# Side-chain changes in a minibinder against Nitrospira YhcV

The binder was modelled over a surface formed by a short β-strand, a neighbouring helix and the surrounding loops of YhcV, a CBS domain-containing protein from Nitrospira. All structures and effects came from computational prediction, and none was measured.

Target sequence: MPHVKDVMTPQAEVVSPDATAEDAAVTMKALDIGVLPVCDEEGLVGILTDRDLVVRVLAERRDPKAVRVGEAMTPNIVYCFEDDDISRAAQLLADHQIRRLPVLSRERSLVGIVSLGDLAVHDESGRMTGEVLEDISQPSRPRRAA

Starting binder (71 residues): RYTPAQVNRRMGPAVLAVRSDRDVARWEVVLRVGDEVVTVAVEGDGSEESVRRLERAARERYAEVAAERAQ

The two are predicted to dock like this:
Amino acid sequence: MPHVKDVMTPQAEVVSPDATAEDAAVTMKALDIGVLPVCDEEGLVGILTDRDLVVRVLAERRDPKAVRVGEAMTPNIVYCFEDDDISRAAQLLADHQIRRLPVLSRERSLVGIVSLGDLAVHDESGRMTGEVLEDISQPSRPRRAA
Amino acid sequence: RYTPAQVNRRMGPAVLAVRSDRDVARWEVVLRVGDEVVTVAVEGDGSEESVRRLERAARERYAEVAAERAQ
Repeated sequence: MPHVKDVMTPQAEVVSPDATAEDAAVTMKALDIGVLPVCDEEGLVGILTDRDLVVRVLAERRDPKAVRVGEAMTPNIVYCFEDDDISRAAQLLADHQIRRLPVLSRERSLVGIVSLGDLAVHDESGRMTGEVLEDISQPSRPRRAA
Repeated sequence: RYTPAQVNRRMGPAVLAVRSDRDVARWEVVLRVGDEVVTVAVEGDGSEESVRRLERAARERYAEVAAERAQ
């Protein structure tokens, strides 16, 4: 069984929870990404998505120059370790109905991101990723935030 | 070796984000200079020396963009 580090995207982009929502949006644009891991001095503390910015800042008519990333982010972090089996990562994606998963070292440093697509490349039968896709494609009730 | 989070904390308030890529030994920072946002990248392995190179590159780029805006 391959490990998560064998299939993950090894790029680690981070922003501070003390950054503003505006700076986060500019960062997403500059890096052409919709998801930013949020890290403080202790490590990963949350995930900020472009959806979070739309729903929690813009839709609530808040000032993006005043709202902090730590306030707008999703702090309930679902992650895996780089030495986990890819089947564990697949289970976490399915259980939490998400498409991307932050990857940590055992020292809890952010080392990458793994996606369903990454897992599918190394899923010889297609059964594991097919089961994940089926699960996350079902009508859900209720939807979880993030 | 430094992580992106450690580098982000070490750098000044003009740095919005830090990115690293272990496969190609590339480090990148996103800088805000007034109303402009630019990126700076260096080749590096996350060692103290490579982080110092990144800091120097970021300072130089910041000064360069700031000077252009003053014209």

Each mutant was built on and compared with the best design so far, called the template. Changed residues always belong to the binder, and their contact partners to the target.

## 1. p.Asp21Asn

Asp21 ended the binder's first strand; its contacts were unknown because the starting design could not be placed reliably. The change was predicted to stabilize binding, and it was kept. Asn21 lay against target Gln11. Removing a negative charge may have eased the approach to an acidic surface.

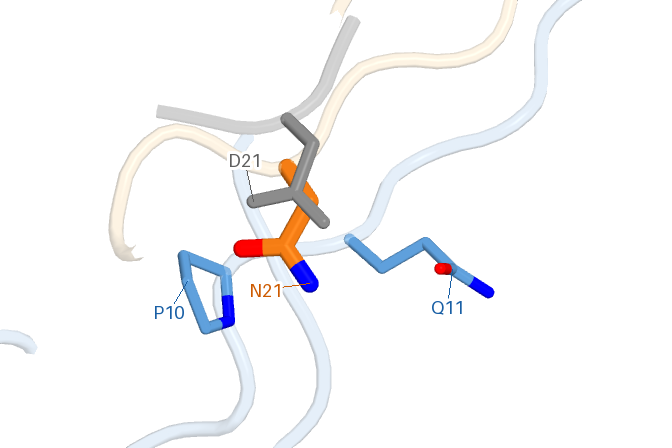
The p.Asp21Asn site beside target Pro10 and Gln11, with the old side chain gray, the new one orange and target residues blue. These views use one predicted model apiece and draw its polar contacts as dashes; the text goes by what most predictions agree on, which may be fewer bonds.

## 2. p.Ala17Phe

Ala17, in the first strand, grazed target Val14, Val15 and Thr27. Phenylalanine here yielded a much looser predicted binder and was discarded. No reliable docking remained, probably because the ring needed more room than the gap between the target's strand and helix offered.

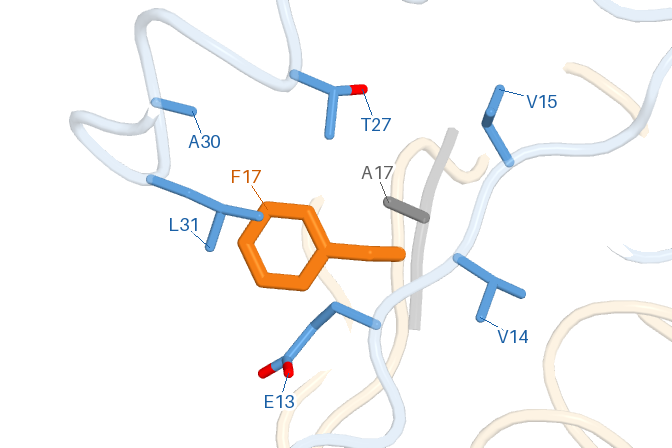
The p.Ala17Phe site with target Glu13, Val14, Val15, Thr27, Ala30 and Leu31.

## 3. p.Leu16His

Leu16, also in the first strand, rested against Asp23 of the target helix. With histidine, the target was expected to be bound far worse, and the template stood. The mutant could not be placed with confidence. A flat, polar ring may have fitted the helix surface less well than leucine.

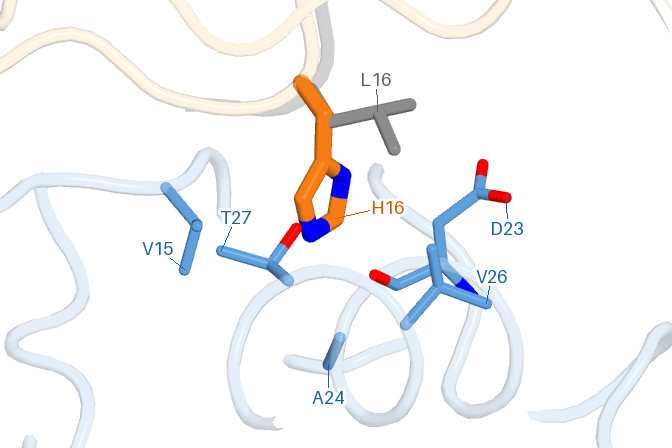
The p.Leu16His mutant overlaid on the template's pose, with target Val15, Asp23, Ala24, Val26 and Thr27.

## 4. p.Glu28Gln

Glu28, in the second strand, had no consistent target contact. On this prediction, glutamine made binding much stronger, and the mutant became the template. Gln28 only brushed target Leu31, but elsewhere binder Ala17 settled against Thr27, binder Arg19 hydrogen-bonded to the Leu31 backbone, and binder Asn21 met Pro10. Losing another negative charge may have allowed closer seating, since the glutamine's own contact explained little.

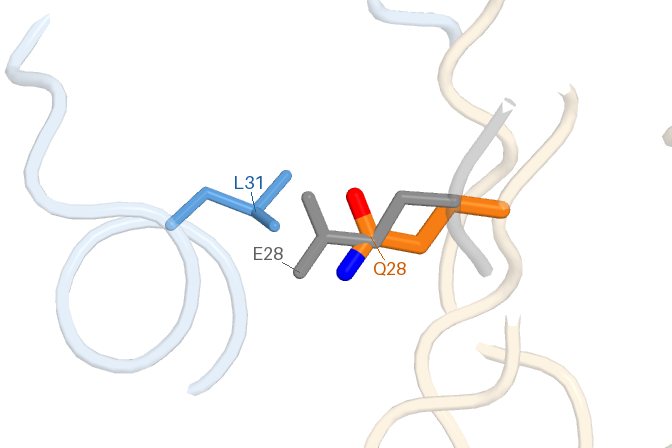
The p.Glu28Gln site beside target Leu31.

## 5. p.Arg9Phe

Arg9, in the first helix, formed a salt bridge with target Glu41. The computed verdict on phenylalanine was stabilizing, and it was carried forward. Its ring lay against the same glutamate. Nonpolar contact may have been worth more than the ion pair, as exposed salt bridges often contribute little.

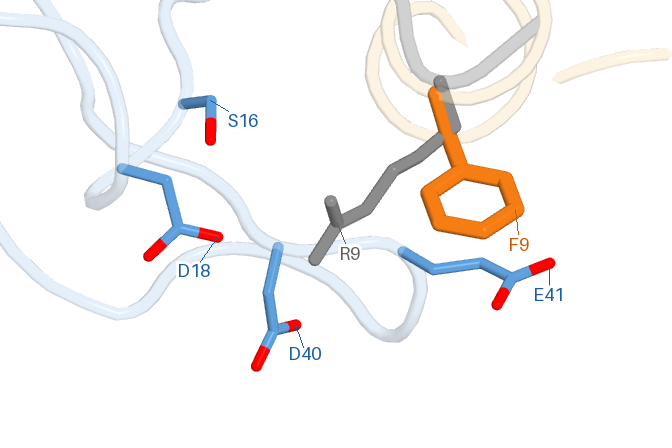
The p.Arg9Phe site with target Ser16, Asp18, Asp40 and Glu41.

## 6. p.Pro4Val

Pro4, early in the first helix, lightly touched target Ala12, Val14, Ser109 and Leu110. Valine gave a much looser modelled binder and was not retained. The pose shifted, Val4 found no stable partner, and the contacts gained with mutant 4 disappeared. Proline's rigidity may have helped position the helix in this template.

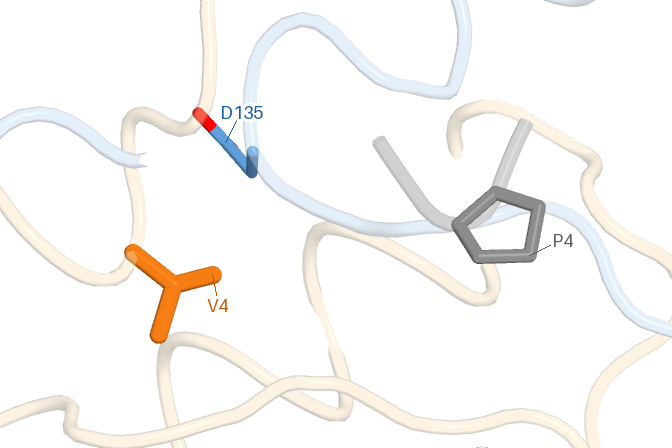
The p.Pro4Val site near target Asp135, with the previous binder overlaid on the new pose.

## 7. p.Pro4Val and p.Asn8Leu

This mutant changed Pro4 together with Asn8, which lay a helical turn away against target Val14. The target was predicted to be bound better, and both changes entered the template. Val4 sat against target Ala12 and Val14, Leu8 spanned Val14, Val15 and Ser16, and binder Phe9 gained contact with Ser16, Cys39 and Asp40. Because valine alone had fared badly, leucine probably anchored the helix on this largely nonpolar patch. Leu8 was not tested with Pro4, so any benefit from valine remained unknown.

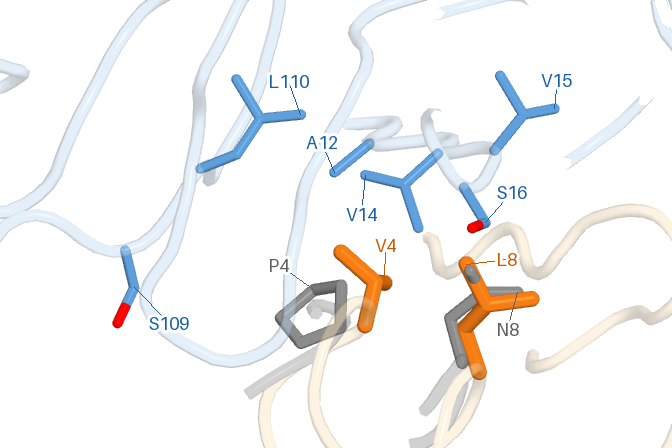
The p.Pro4Val and p.Asn8Leu sites with target Ala12, Val14, Val15, Ser16, Ser109 and Leu110.

## 8. p.Leu8His

Leu8 covered target Val14, Val15 and Ser16. Histidine was computed to make binding much weaker, so leucine stayed. His8 reached only Val14, although binder Asn21 regained target Gln11. The polar ring apparently could not cover the patch as leucine had.

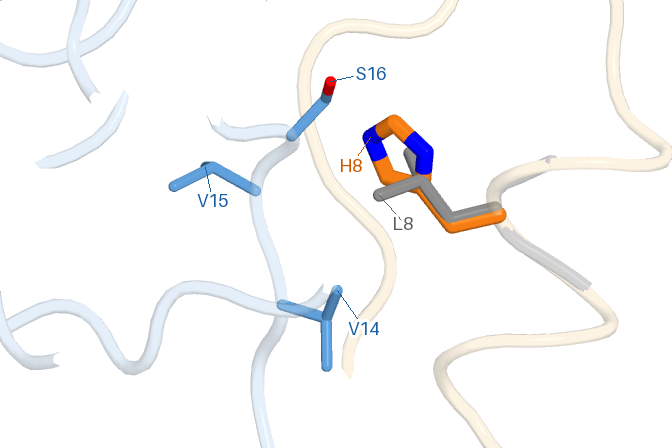
The p.Leu8His site with target Val14, Val15 and Ser16.

## 9. p.Leu8Val and p.Arg32Gln

Leu8 lay along the target strand, while Arg32, in the binder's second strand, formed salt bridges with target Glu22 and Asp23. The pair of changes was predicted to be strongly destabilizing and was dropped. No dependable pose emerged. Valine's shorter reach or glutamine's lack of charge could have been responsible, and the two were not separated.

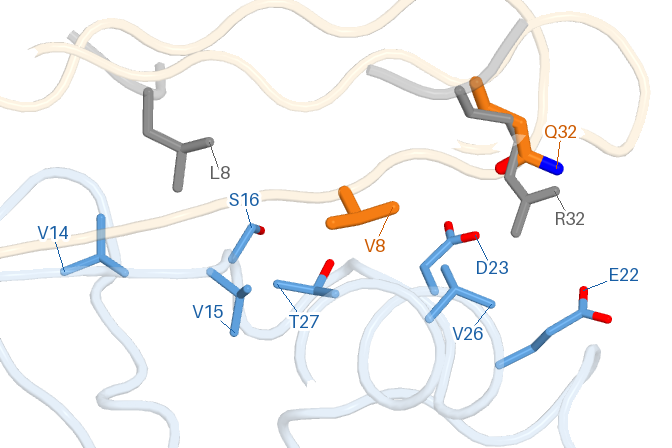
The p.Leu8Val and p.Arg32Gln mutant overlaid on the template's pose, with target Val14, Val15, Ser16, Glu22, Asp23, Val26 and Thr27.

## 10. p.Thr39Ile

Thr39, in the third strand, skimmed target Ala30. Isoleucine yielded a binder predicted to be about equivalent to the template and was not adopted. Ile39 made fuller contact with target Ala30 and Leu31; why this brought no gain was not evident from the contacts.

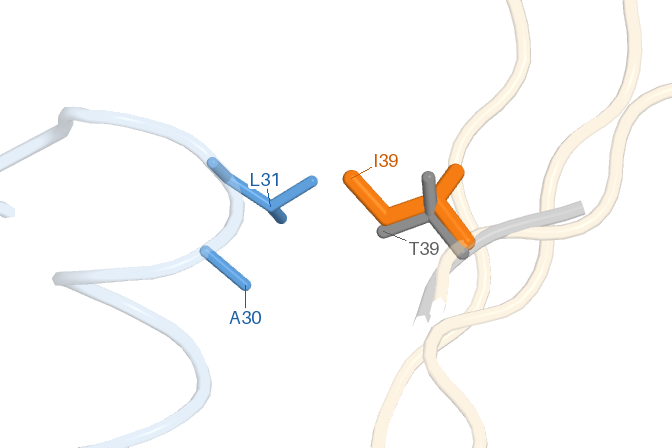
The p.Thr39Ile site beside target Ala30 and Leu31.

## 11. p.Ser20Arg

The backbone of Ser20, in the first strand, hydrogen-bonded to that of target Ala12. With arginine, the target was expected to be bound far worse, and serine was retained. The complex could no longer be modelled confidently. Arginine offers the same backbone groups, so its bulk or charge probably disturbed the strand pairing.

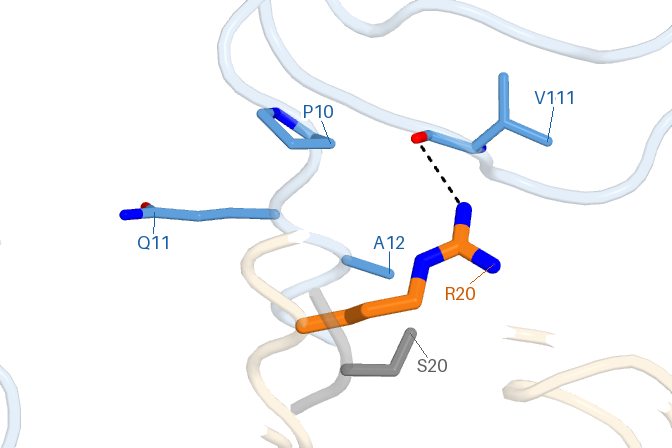
The p.Ser20Arg site with target Pro10, Gln11, Ala12 and Val111.

## 12. p.Arg19His

Arg19, in the first strand, lay against target Gln11, Glu13 and Leu31, forming a salt bridge with Glu13 and a hydrogen bond to the Leu31 backbone. Histidine made predicted binding much weaker and was rejected. His19 kept those neighbours, but the salt bridge became a hydrogen bond and the backbone bond was lost. Binder Asn21 also moved from target Pro10 to Gln11. Arginine's length and charge seemed necessary to link the target's strand and helix.

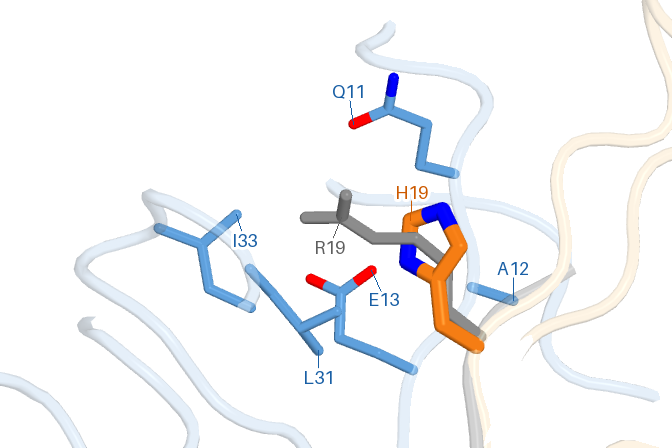
The p.Arg19His site with target Gln11, Ala12, Glu13, Leu31 and Ile33.

## 13. p.Ala5Val and p.Asp23Ser

Binder Ala5, in the first helix, touched target Cys39, and binder Asp23, in a loop, touched target Pro10. The computed verdict was strongly destabilizing, and neither change was kept. The mutant lacked a trustworthy pose. Branched valine may have crowded the helix contact, or serine may have altered the loop, but neither was tested alone.

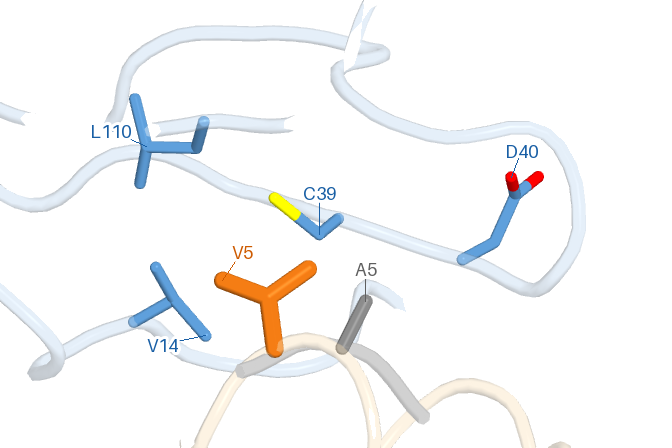
The p.Ala5Val site with target Val14, Cys39, Asp40 and Leu110.

## 14. p.Leu8Arg

Leu8 again started in contact with target Val14, Val15 and Ser16. Arginine yielded a looser predicted binder, leaving the template unchanged. Like histidine, it retained only Val14. Its aliphatic stem may have partly replaced leucine, which would fit the smaller penalty.

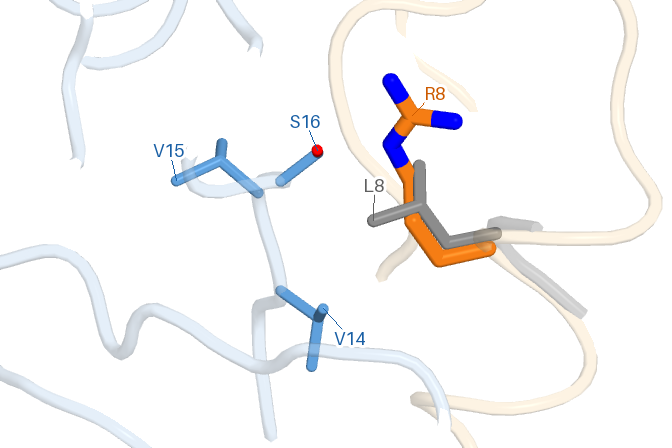
The p.Leu8Arg site with target Val14, Val15 and Ser16.

## 15. p.Ala5Phe

Ala5 sat against target Cys39. With phenylalanine, the target was modelled as bound worse, and alanine stayed. Phe5 reached target Val14, Cys39, Gly43, Leu44 and Leu110, so the contacts did not explain the decline. The ring may have fitted only with strain.

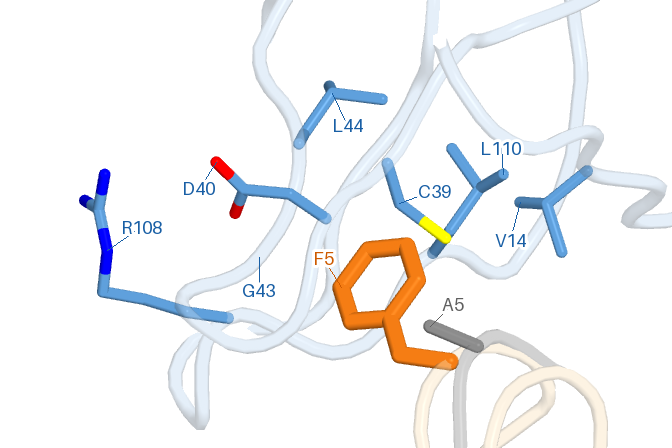
The p.Ala5Phe site with target Val14, Cys39, Asp40, Gly43, Leu44, Arg108 and Leu110.

## 16. p.Val30Glu

Val30, in the second strand, lay against target Leu31. On this prediction, glutamate made binding much weaker, and it was not kept. No convincing placement was found, probably because a charge had replaced a hydrophobic contact.

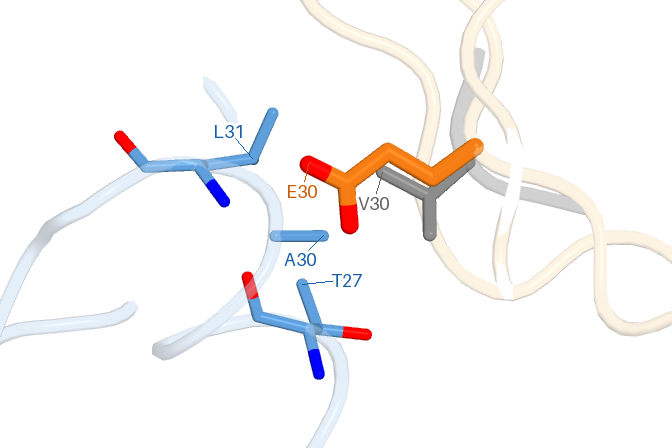
The p.Val30Glu mutant overlaid on the template's pose, with target Thr27, Ala30 and Leu31.

## Final design and what the target favored

Mutant 7 was the best overall, carrying p.Pro4Val, p.Asn8Leu, p.Arg9Phe, p.Asp21Asn and p.Glu28Gln. It had a confidently modelled interface and was predicted to bind far better than the starting design.

Final binder: RYTVAQVLFRMGPAVLAVRSNRDVARWQVVLRVGDEVVTVAVEGDGSEESVRRLERAARERYAEVAAERAQ

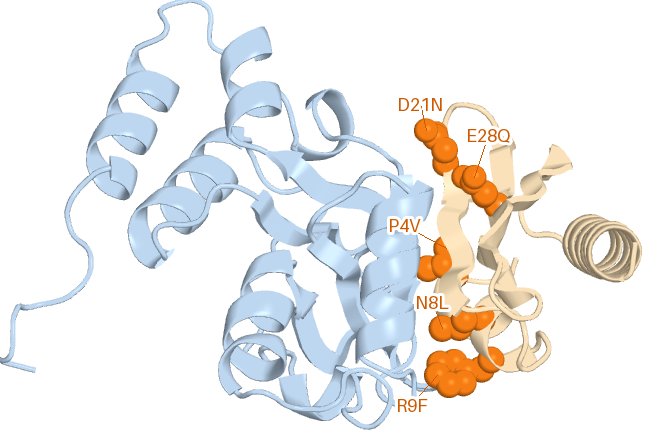
The final complex, with the target pale blue, the binder pale orange and side chains that differ from the start as orange spheres.

The predictions favored a binder strand paired with the target's, through backbone hydrogen bonds from binder Val18 to target Val14 and from binder Ser20 to target Ala12. Along this strand they preferred small residues at 17 and 20, leucine at 16, and arginine at 19 to bridge target Glu13 and Leu31.

On the binder helix, they favored leucine at 8 over target Val14 to Ser16, with valine at 4 accepted in its company, alanine at 5, and an aromatic ring at 9 against target Cys39 to Glu41. Binder Val30 and Val37 supplied nonpolar contact with target Leu31 and Val26. Binder Arg22 paired with target Glu82, and binder Arg32 with target Glu22 and Asp23, although neither arginine was tested alone.

The models argued against negative charge at binder positions 21, 28 and 30, bulk at 5, 17 and 20, and histidine or arginine in place of Leu8. Added contact alone, as at 5 and 39, did not improve predicted binding.